Engineer: An isoleucine on a short helix, next to a glutamate, marks the site on our target, an S1 motif domain-containing protein from Acidimicrobiales. The binder is a nanobody.

The target sequence is: MVEGTVVRVDKDEVLLDIGYKSEGVIPPRELPIRNGVDPSEIFAVGEKIEAVVLQREDKEGRLVLSKKRAQYERAWGGNRGDQRG

The starting nanobody is: QVQLQESGGGLEQPGGSLRLSCATSGVTSGIQLIGWYRQAPGKQRELVATFSRRRGPNYADFVEGRFTISRDNAKNTVYLQMNGLRPEDTAVYYCHALVQVTSYGDFEEYWGQGTQVTVSS

Predicted starting complex, target first:
């Protein structure tokens, strides 16, 4: 689980600054949104979000991250007490 | 927990109009995106229109200006005004909400039960 700040939101990805001179990318399939929804409707530059590292580097040297897995692990692990309905 | 209740579906002639309603209840303050999807028999569910907190209304290309999404915050209700109905608009229409549930950017989705829209001559 890593925390990052959103630095770019495109139709095809969300880019996070994770604080280690590396960028993380969340591809569309790893966002908690339906097909046809533009990620910019949900995420904005400057927001802090948590994600899970799936791969240490893609072909462009970025960490591949998952928001879907982060949510699953938080729900399944049961160690977060701040979730509100 | 968010509950979504659709209404307003029915049988119409081509060129006719219907207004769908989606009443929202429960803890609705976290809704970031609300809108409409539709599913025709044998097809996958597809986006029709959304209203997001950040960008307002957005529409699928096939809408072609015929439908309008709107919101009445006093009534906690989102509407889909459907004009110029065509037989290919025949489907079950579902209200959908995406709700932020943590400060870490976690989201949950909620669906209504669906309302049938049928357009036939």
């Amino acid at each position: 689980m890593v925390e990052g700040t959103v630095v770019r939101v495109d139709k095809d990805e969300v880019l996070l600054d994770i604080g280690y001179k590396s960028e993380g990318v969340i591809p569309p399939r790893e966002l908690p949104i339906r097909n046809g929804v533009d990620p910019s409707e949900i995420f904005a530059v400057g927001e802090k979000i948590e994600a899970v590292v799936l791969q240490r580097e893609d072909k462009e040297g970025r960490l591949v991250l998952s928001k879907k897995r982060a949510q699953y692990e938080r729900a399944w692990g049961g160690n977060r007490g701040d979730q509100r309905g | 927990q968010v509950q979504l209740q659709e209404s307003g579906g029915g049988l119409e002639q081509p060129g006719g109009s219907l207004r769908l309603s989606c009443a929202t209840s429960g803890v609705t303050s976290g809704i970031q995106l609300i809108g409409w999807y539709r599913q025709a028999p044998g097809k996958q569910r597809e986006l029709v229109a959304t209203f997001s907190r950040r960008r307002g209304p957005n529409y699928a290309d096939f809408v072609e200006g015929r439908f309008t999404i709107s919101r009445d915050n006093a009534k906690n209700t989102v509407y889909l005004q459907m004009n110029g109905l065509r037989p290919e608009d025949t489907a079950v229409y579902y209200c959908h909400a995406l709700v932020q549930v943590t400060s870490y950017g976690d989201f949950e989705e909620y669906w209504g039960q669906g309302t049938q829209v049928t357009v036939s001559s």

Analyst: That isoleucine is the target's Ile42. Numbering runs sequentially along each chain, without an antibody scheme. Every structure and effect here comes from a computed prediction of the interface, not a measurement. Each round alters the parent sequence, the best nanobody so far, and the partners we name for a nanobody residue belong to the target.

Engineer: We begin with p.Tyr104Leu in CDR3. The tyrosine rests against Glu50 and Arg74, hydrogen-bonds to Asp82, and uses its backbone to bond with Glu50 and Lys67. How does this alter the interaction?

Analyst: The predicted interaction is enhanced, so this becomes the parent sequence. Leucine keeps the backbone bonds, gives up Arg74 and Asp82, and lies against Glu3 and Glu50. A smaller aliphatic side chain may fit those neighbouring strands better.

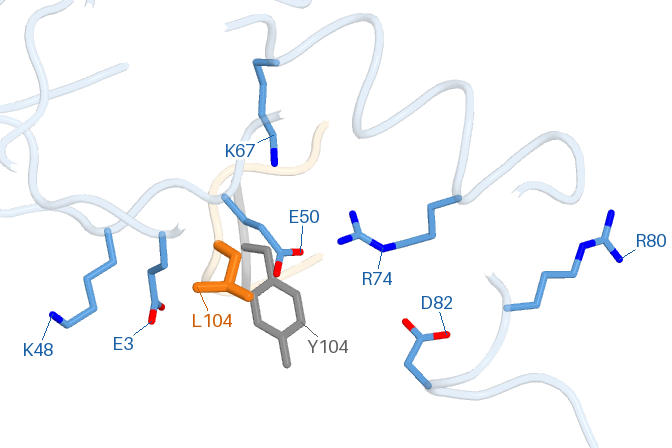
The p.Tyr104Leu replacement near Glu3, Glu50 and Arg74, with the old side chain gray, the new one orange and target residues blue. In every panel, a dashed line is a polar contact in that particular model; the text goes by what most predictions agree on, which may be fewer bonds.

Engineer: In CDR2, Arg54 lies across Glu41, Ile42 and Phe43, bonds to the Ile42 backbone and forms a salt bridge with Glu47. Would p.Arg54His bind less well than the parent sequence?

Analyst: Yes, less well, by prediction. The variant has no reliable placement on the target. Histidine's short, rigid side chain may be unable to cover the same stretch.

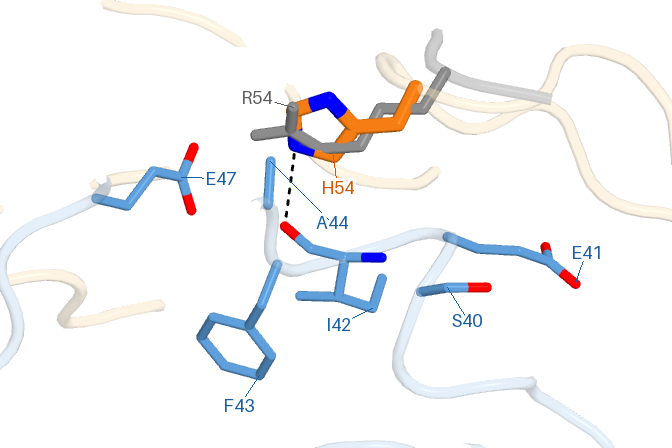
Position 54 with p.Arg54His, beside Glu41, Ile42 and Glu47.

Engineer: Take p.Thr50Ile, p.Leu104Gly, p.Gly105Arg and p.Asp106Glu together. Thr50 hydrogen-bonds to Glu41, Leu104 contacts Glu3, Glu50 and Lys67, Gly105 grazes Phe43, Lys48, Lys67 and Gln71, and Asp106 pairs with Lys67 and Arg74. Is binding preserved?

Analyst: No, predicted binding is reduced, and the binding geometry is uncertain. Glycine may loosen the loop, or arginine may be repelled by the nearby lysines, but their effects can't be separated.

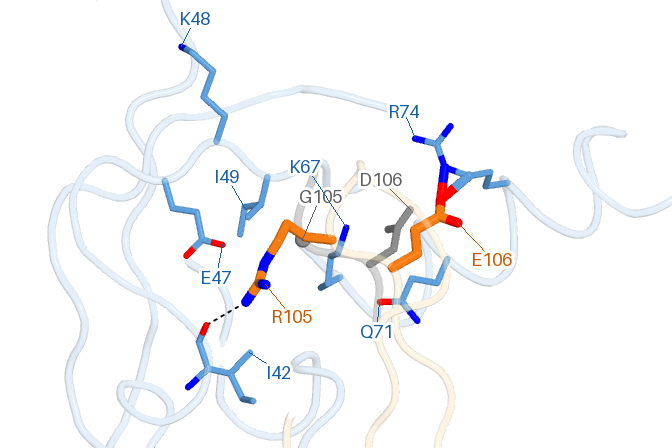
The p.Gly105Arg and p.Asp106Glu replacements near Lys48, Lys67 and Arg74.

Engineer: Now p.Thr50Pro, p.Arg54Asn, p.Leu104Ile and p.Phe107Val. The first three positions have the contacts just described, while Phe107 nestles against Pro32, Ile42 and Phe43, its backbone bonded to Gln71. Stronger or weaker?

Analyst: Weaker, in the model. Pro50 loses the Glu41 hydrogen bond. Asn54 bonds to the backbone from Ser40 to Ile42 but misses Glu47, Ile104 loses Glu3, and Val107 no longer reaches Ile42 or Phe43. Reduced packing plausibly outweighs the new bonds, though no single replacement can be blamed.

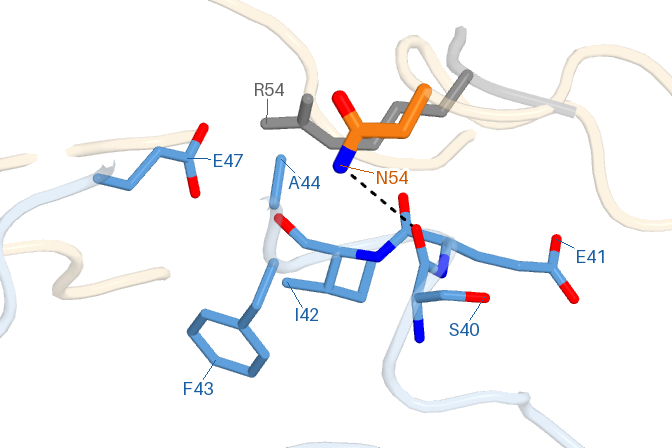
The p.Arg54Asn replacement alongside Ser40, Glu41 and Ile42.

Engineer: Leu33 in CDR1 sits against Val37, Glu41 and Ile42. Does p.Leu33Ala enhance binding?

Analyst: No, it is predicted to reduce binding sharply, leaving no trustworthy arrangement of the complex. A lone methyl group probably leaves a gap over this largely nonpolar patch.

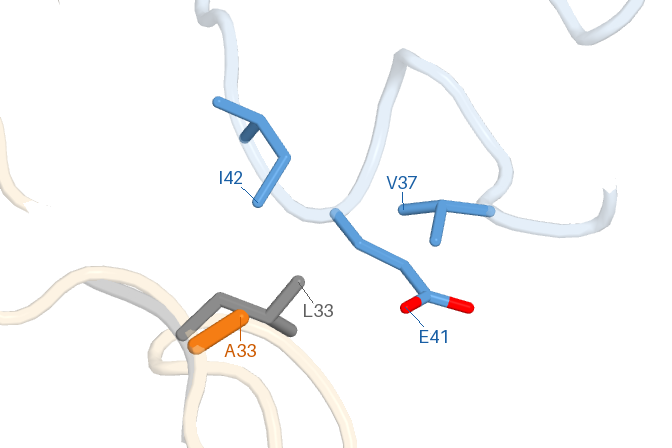
Position 33 with p.Leu33Ala, facing Val37, Glu41 and Ile42.

Engineer: What happens if that same leucine, with Glu41 among its neighbours, undergoes p.Leu33Arg?

Analyst: Modelled binding gets much weaker, again without a dependable placement. Any attraction to Glu41 seems insufficient to pay for burying a charge against Val37 and Ile42.

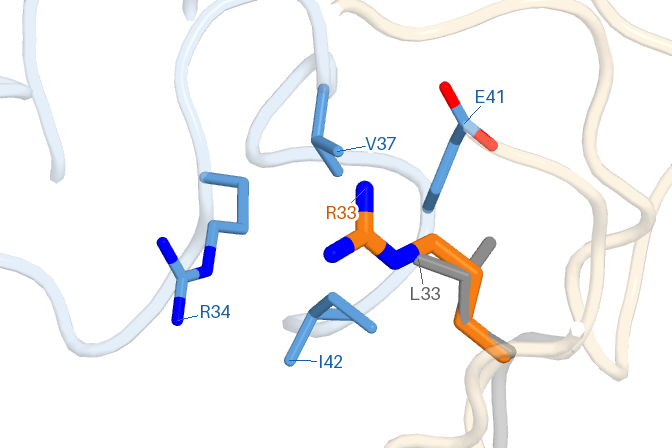
The p.Leu33Arg variant laid onto the parent's pose, near Arg34, Val37, Glu41 and Ile42.

Engineer: In CDR3, Leu98 touches Ile42, and Glu109 forms a salt bridge with Arg34. How do p.Leu98Ile and p.Glu109Asp together alter the interaction?

Analyst: The computed interaction is diminished, and the new contacts are too uncertain to read. Isoleucine branches closer to the backbone and aspartate has less reach, so either could disturb the fit.

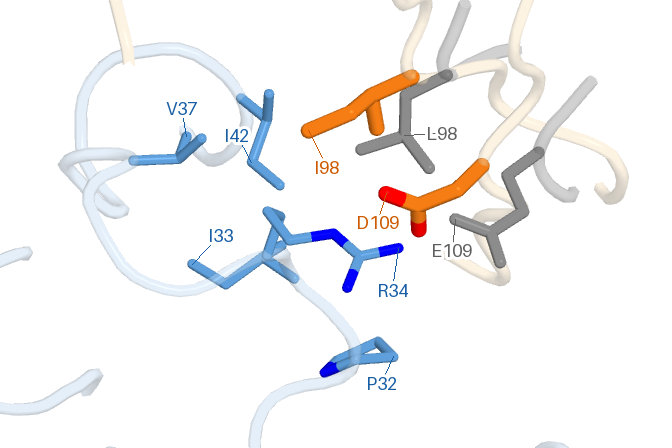
The p.Leu98Ile and p.Glu109Asp replacements near Arg34 and Ile42.

Engineer: Ser52 in CDR2 tucks against Glu41. Would p.Ser52Tyr bind less well?

Analyst: Yes, it is expected to, and the model can't settle how it sits. Perhaps an aromatic ring is too bulky for a spot so close to the target's helix.

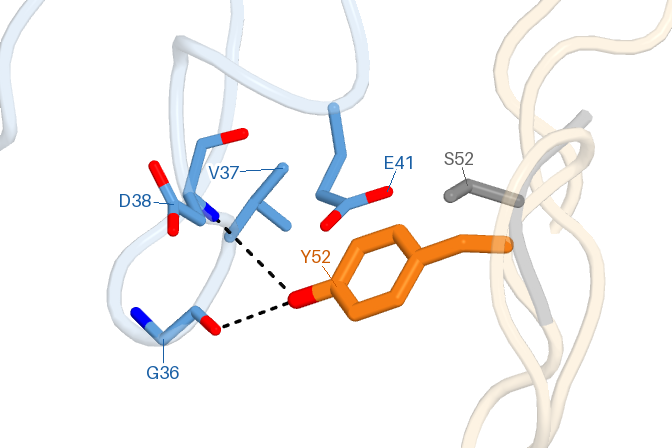
Position 52 with p.Ser52Tyr, near Val37, Asp38 and Glu41.

Engineer: Back to Leu98 and its contact with Ile42. Is binding preserved with p.Leu98Pro alone?

Analyst: No, the prediction has it reduced. Proline makes no lasting contact, and the nanobody's Arg54 also loses Ile42. Its Ser52 takes over the Glu41 hydrogen bond from Thr50, but such adjustments apparently can't make up for uncovering Ile42.

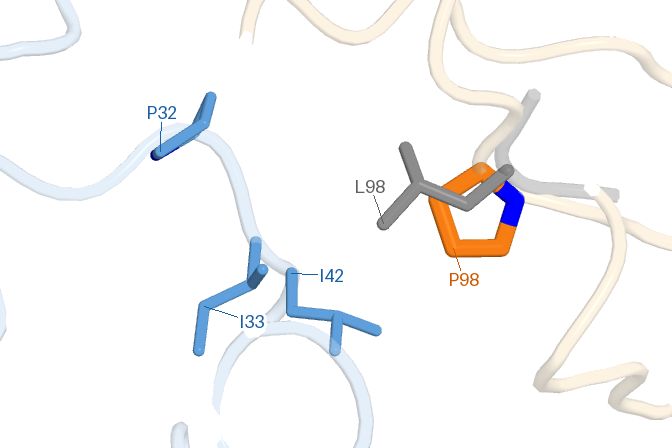
The p.Leu98Pro replacement beside Pro32, Ile33 and Ile42.

Engineer: Consider p.Leu98Ile, p.Ser103Tyr, p.Asp106Ser and p.Phe107Tyr. Leu98 meets Ile42, Ser103 brushes Lys48, Asp106 pairs with Lys67 and Arg74, and Phe107 covers Pro32, Ile42 and Phe43. Stronger or weaker?

Analyst: Much weaker, as predicted, with no credible binding geometry. Serine can't form those salt bridges, and tyrosine at 107 brings a hydroxyl to a nonpolar patch. Both are plausible costs, but neither is isolated.

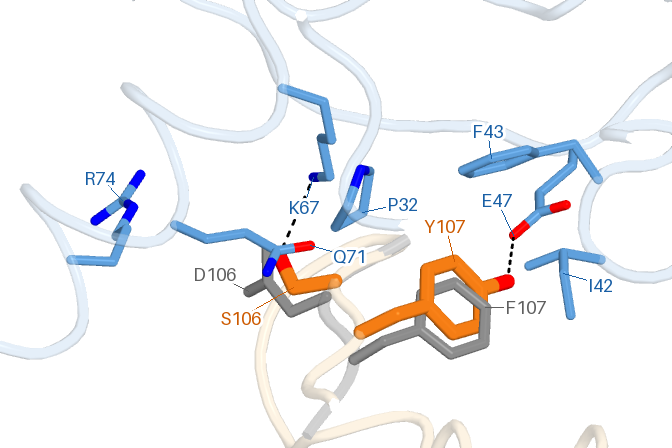
The p.Phe107Tyr and p.Asp106Ser replacements near Pro32, Phe43, Lys67 and Arg74.

Engineer: Gly105 only skims Phe43, Lys48, Lys67 and Gln71. Does p.Gly105His enhance binding?

Analyst: No, predicted binding is about unaltered, so the parent sequence stays. Histidine hydrogen-bonds to Glu47 and the Lys48 backbone. However, the nanobody's Leu104 loses its backbone bond to Glu50 and its Leu33 loses Glu41, so gains and losses may cancel.

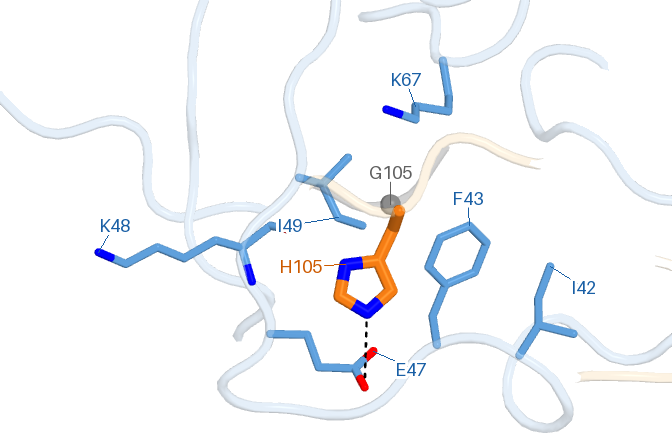
Position 105 with p.Gly105His, beside Glu47 and Lys48.

Engineer: What happens with p.Leu33Phe, where leucine meets Val37, Glu41 and Ile42?

Analyst: Binding gets weaker in the prediction, and the placement is doubtful. Nonpolar character alone seems not to suffice. With alanine and arginine also losing ground, this spot appears to suit leucine's size and shape.

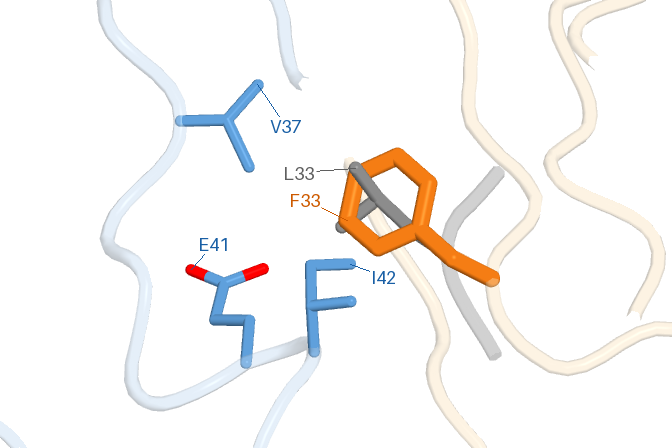
The p.Leu33Phe replacement facing Val37, Glu41 and Ile42.

Engineer: Arg55 in CDR2 hydrogen-bonds to Ser40 and leans on Glu41, while Phe107 covers Pro32, Ile42 and Phe43. How do p.Arg55Lys and p.Phe107Leu alter the interaction?

Analyst: The modelled interaction is enhanced, and both enter the parent sequence. Each new residue keeps its predecessor's contacts, and the nanobody's Arg54 gains Ala44. These nearly identical contacts don't explain the gain or show which replacement supplies it.

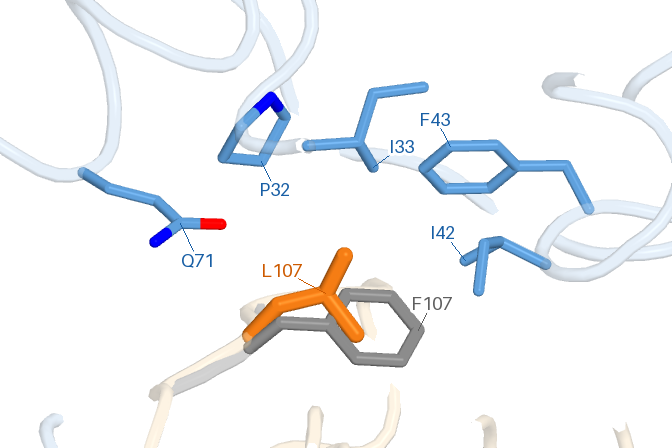
Position 107 with p.Phe107Leu, near Pro32, Ile42, Phe43 and Gln71.

Engineer: Next come p.Leu33Phe, p.Arg54Lys, p.Ser103Thr and p.Leu107Asn. Leu33 now touches Val37 and Ile42, Arg54 spans Glu41, Ile42, Ala44 and Glu47, Ser103 brushes Lys48, and Leu107 covers Pro32, Ile42 and Phe43. Would this variant bind less well?

Analyst: Yes, far less well by prediction, and its position on the target is unresolved. Phenylalanine at 33 is already unfavorable alone, and a polar asparagine on the nonpolar patch may add to the cost.

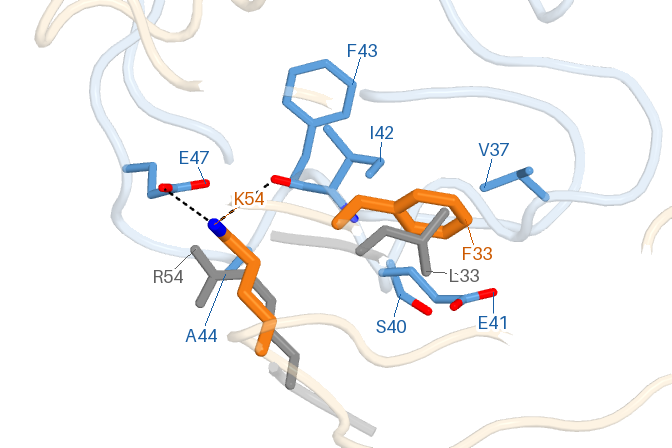
The p.Arg54Lys and p.Leu33Phe replacements near Val37, Ile42 and Glu47.

Engineer: Take p.Thr50His, p.Ser103Asn, p.Leu104Asp and p.Leu107Gln. Thr50 now only grazes Glu41, as Ser103 does Lys48. Leu104 rests on Glu3 and Glu50, and Leu107 on Pro32, Ile42 and Phe43. Is binding preserved?

Analyst: No, computed binding is greatly reduced. His50 hydrogen-bonds to Glu41, and Asn103 stays marginal. Asp104 gains salt bridges with Lys48 and Arg74 but sits near the like charges of Glu3 and Glu50, while Gln107 loses Ile42 and Phe43. Repulsion and lost packing may together outweigh the new polar contacts.

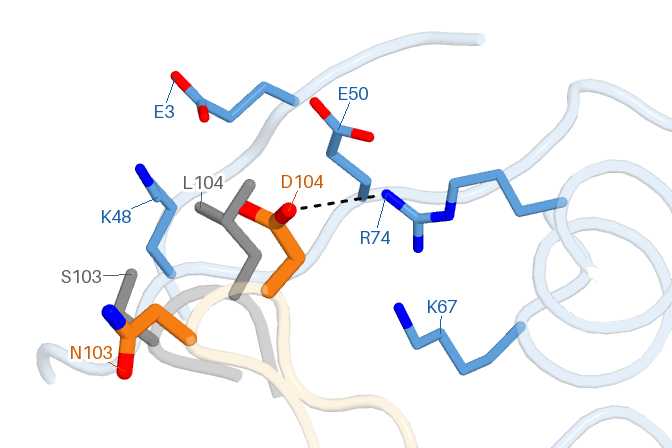
The p.Leu104Asp and p.Ser103Asn replacements near Glu3, Lys48, Glu50 and Arg74.

Engineer: Arg54 still lies along Glu41, Ile42 and Ala44 and pairs with Glu47. With p.Arg54Gly, is binding stronger or weaker?

Analyst: Weaker, the model predicts. Glycine holds no steady contact. The nanobody's Arg53 picks up Glu47 and its Gln32 reaches Ile42, yet binding still falls, suggesting that the packing at 54 matters beyond the charge.

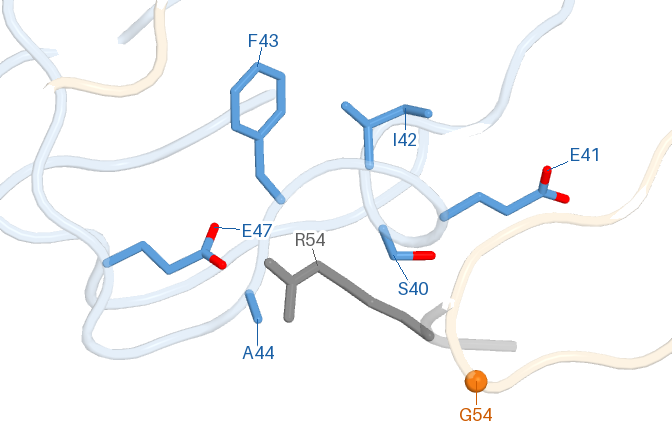
Position 54 with p.Arg54Gly, beside Ile42, Ala44 and Glu47.

Engineer: Now combine p.Arg54Leu, p.Gln100Arg, p.Gly105Asn and p.Glu109Asp. Arg54 has those same partners, Gln100 has no stable one, Gly105 skims the surface around Phe43 and Lys48, and Glu109 pairs with Arg34. Does this enhance binding?

Analyst: Yes, it enhances predicted binding, and all four are carried forward. Leu54 lies along Glu41, Ile42, Phe43 and Ala44, while Arg100 and the nanobody's Arg53 form salt bridges with Glu47. Asn105 touches Phe43 and hydrogen-bonds to Glu47 and the Lys48 backbone. Asp109 hardly reaches Arg34, and the nanobody's Leu107 loses Ile42. Packing and charge pairing seem usefully divided among different residues, though no replacement earns individual credit.

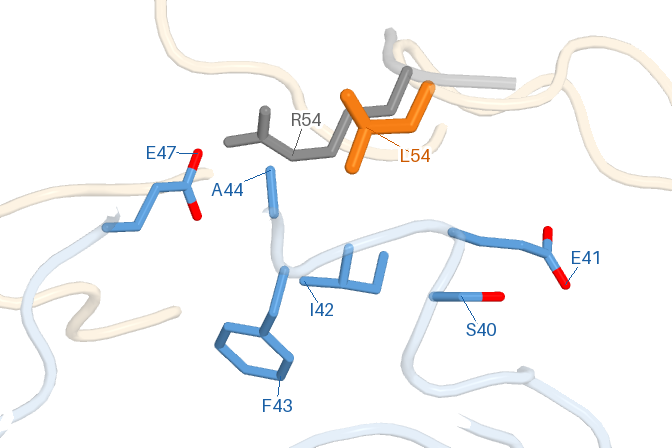
The p.Arg54Leu replacement alongside Glu41, Ile42, Phe43 and Ala44.

Engineer: Which design is best overall?

Analyst: That one, predicted to bind far better than the start and with a confidently modelled interface. It carries p.Arg54Leu, p.Arg55Lys, p.Gln100Arg, p.Tyr104Leu, p.Gly105Asn, p.Phe107Leu and p.Glu109Asp.

Its sequence is: QVQLQESGGGLEQPGGSLRLSCATSGVTSGIQLIGWYRQAPGKQRELVATFSRLKGPNYADFVEGRFTISRDNAKNTVYLQMNGLRPEDTAVYYCHALVRVTSLNDLEDYWGQGTQVTVSS

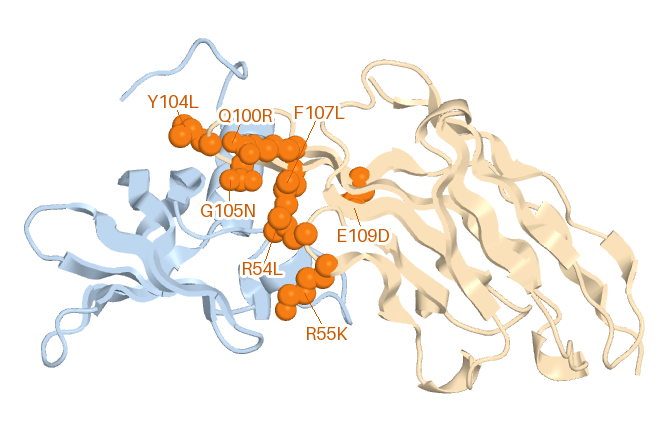
The whole final complex, with the target pale blue, the nanobody pale orange and side chains that differ from the start as orange spheres.

Engineer: So what does this target want from a binder?

Analyst: The predictions favor leucines at nanobody positions 33, 54, 98 and 107, covering the target's Ile42 and nearby Pro32, Val37, Phe43 and Ala44. They also favor leucine at 104, with its backbone bonded to Glu50. Around that core, the best design meets the target's Glu47 with Arg53, Arg100 and Asn105, and its Lys67 and Arg74 with Asp106. Support for those polar residues, and for leucine at 54 and 107, comes only from contacts and combined replacements.

The predictions argue against shrinking, enlarging or charging position 33, a bulky ring at 52, glycine or histidine at 54, and proline at 98. More tentatively, they disfavor polar side chains at 107 and an acid at 104. Extra hydrogen bonds and salt bridges appear to be a poor trade when they cost nonpolar packing around the target's Ile42.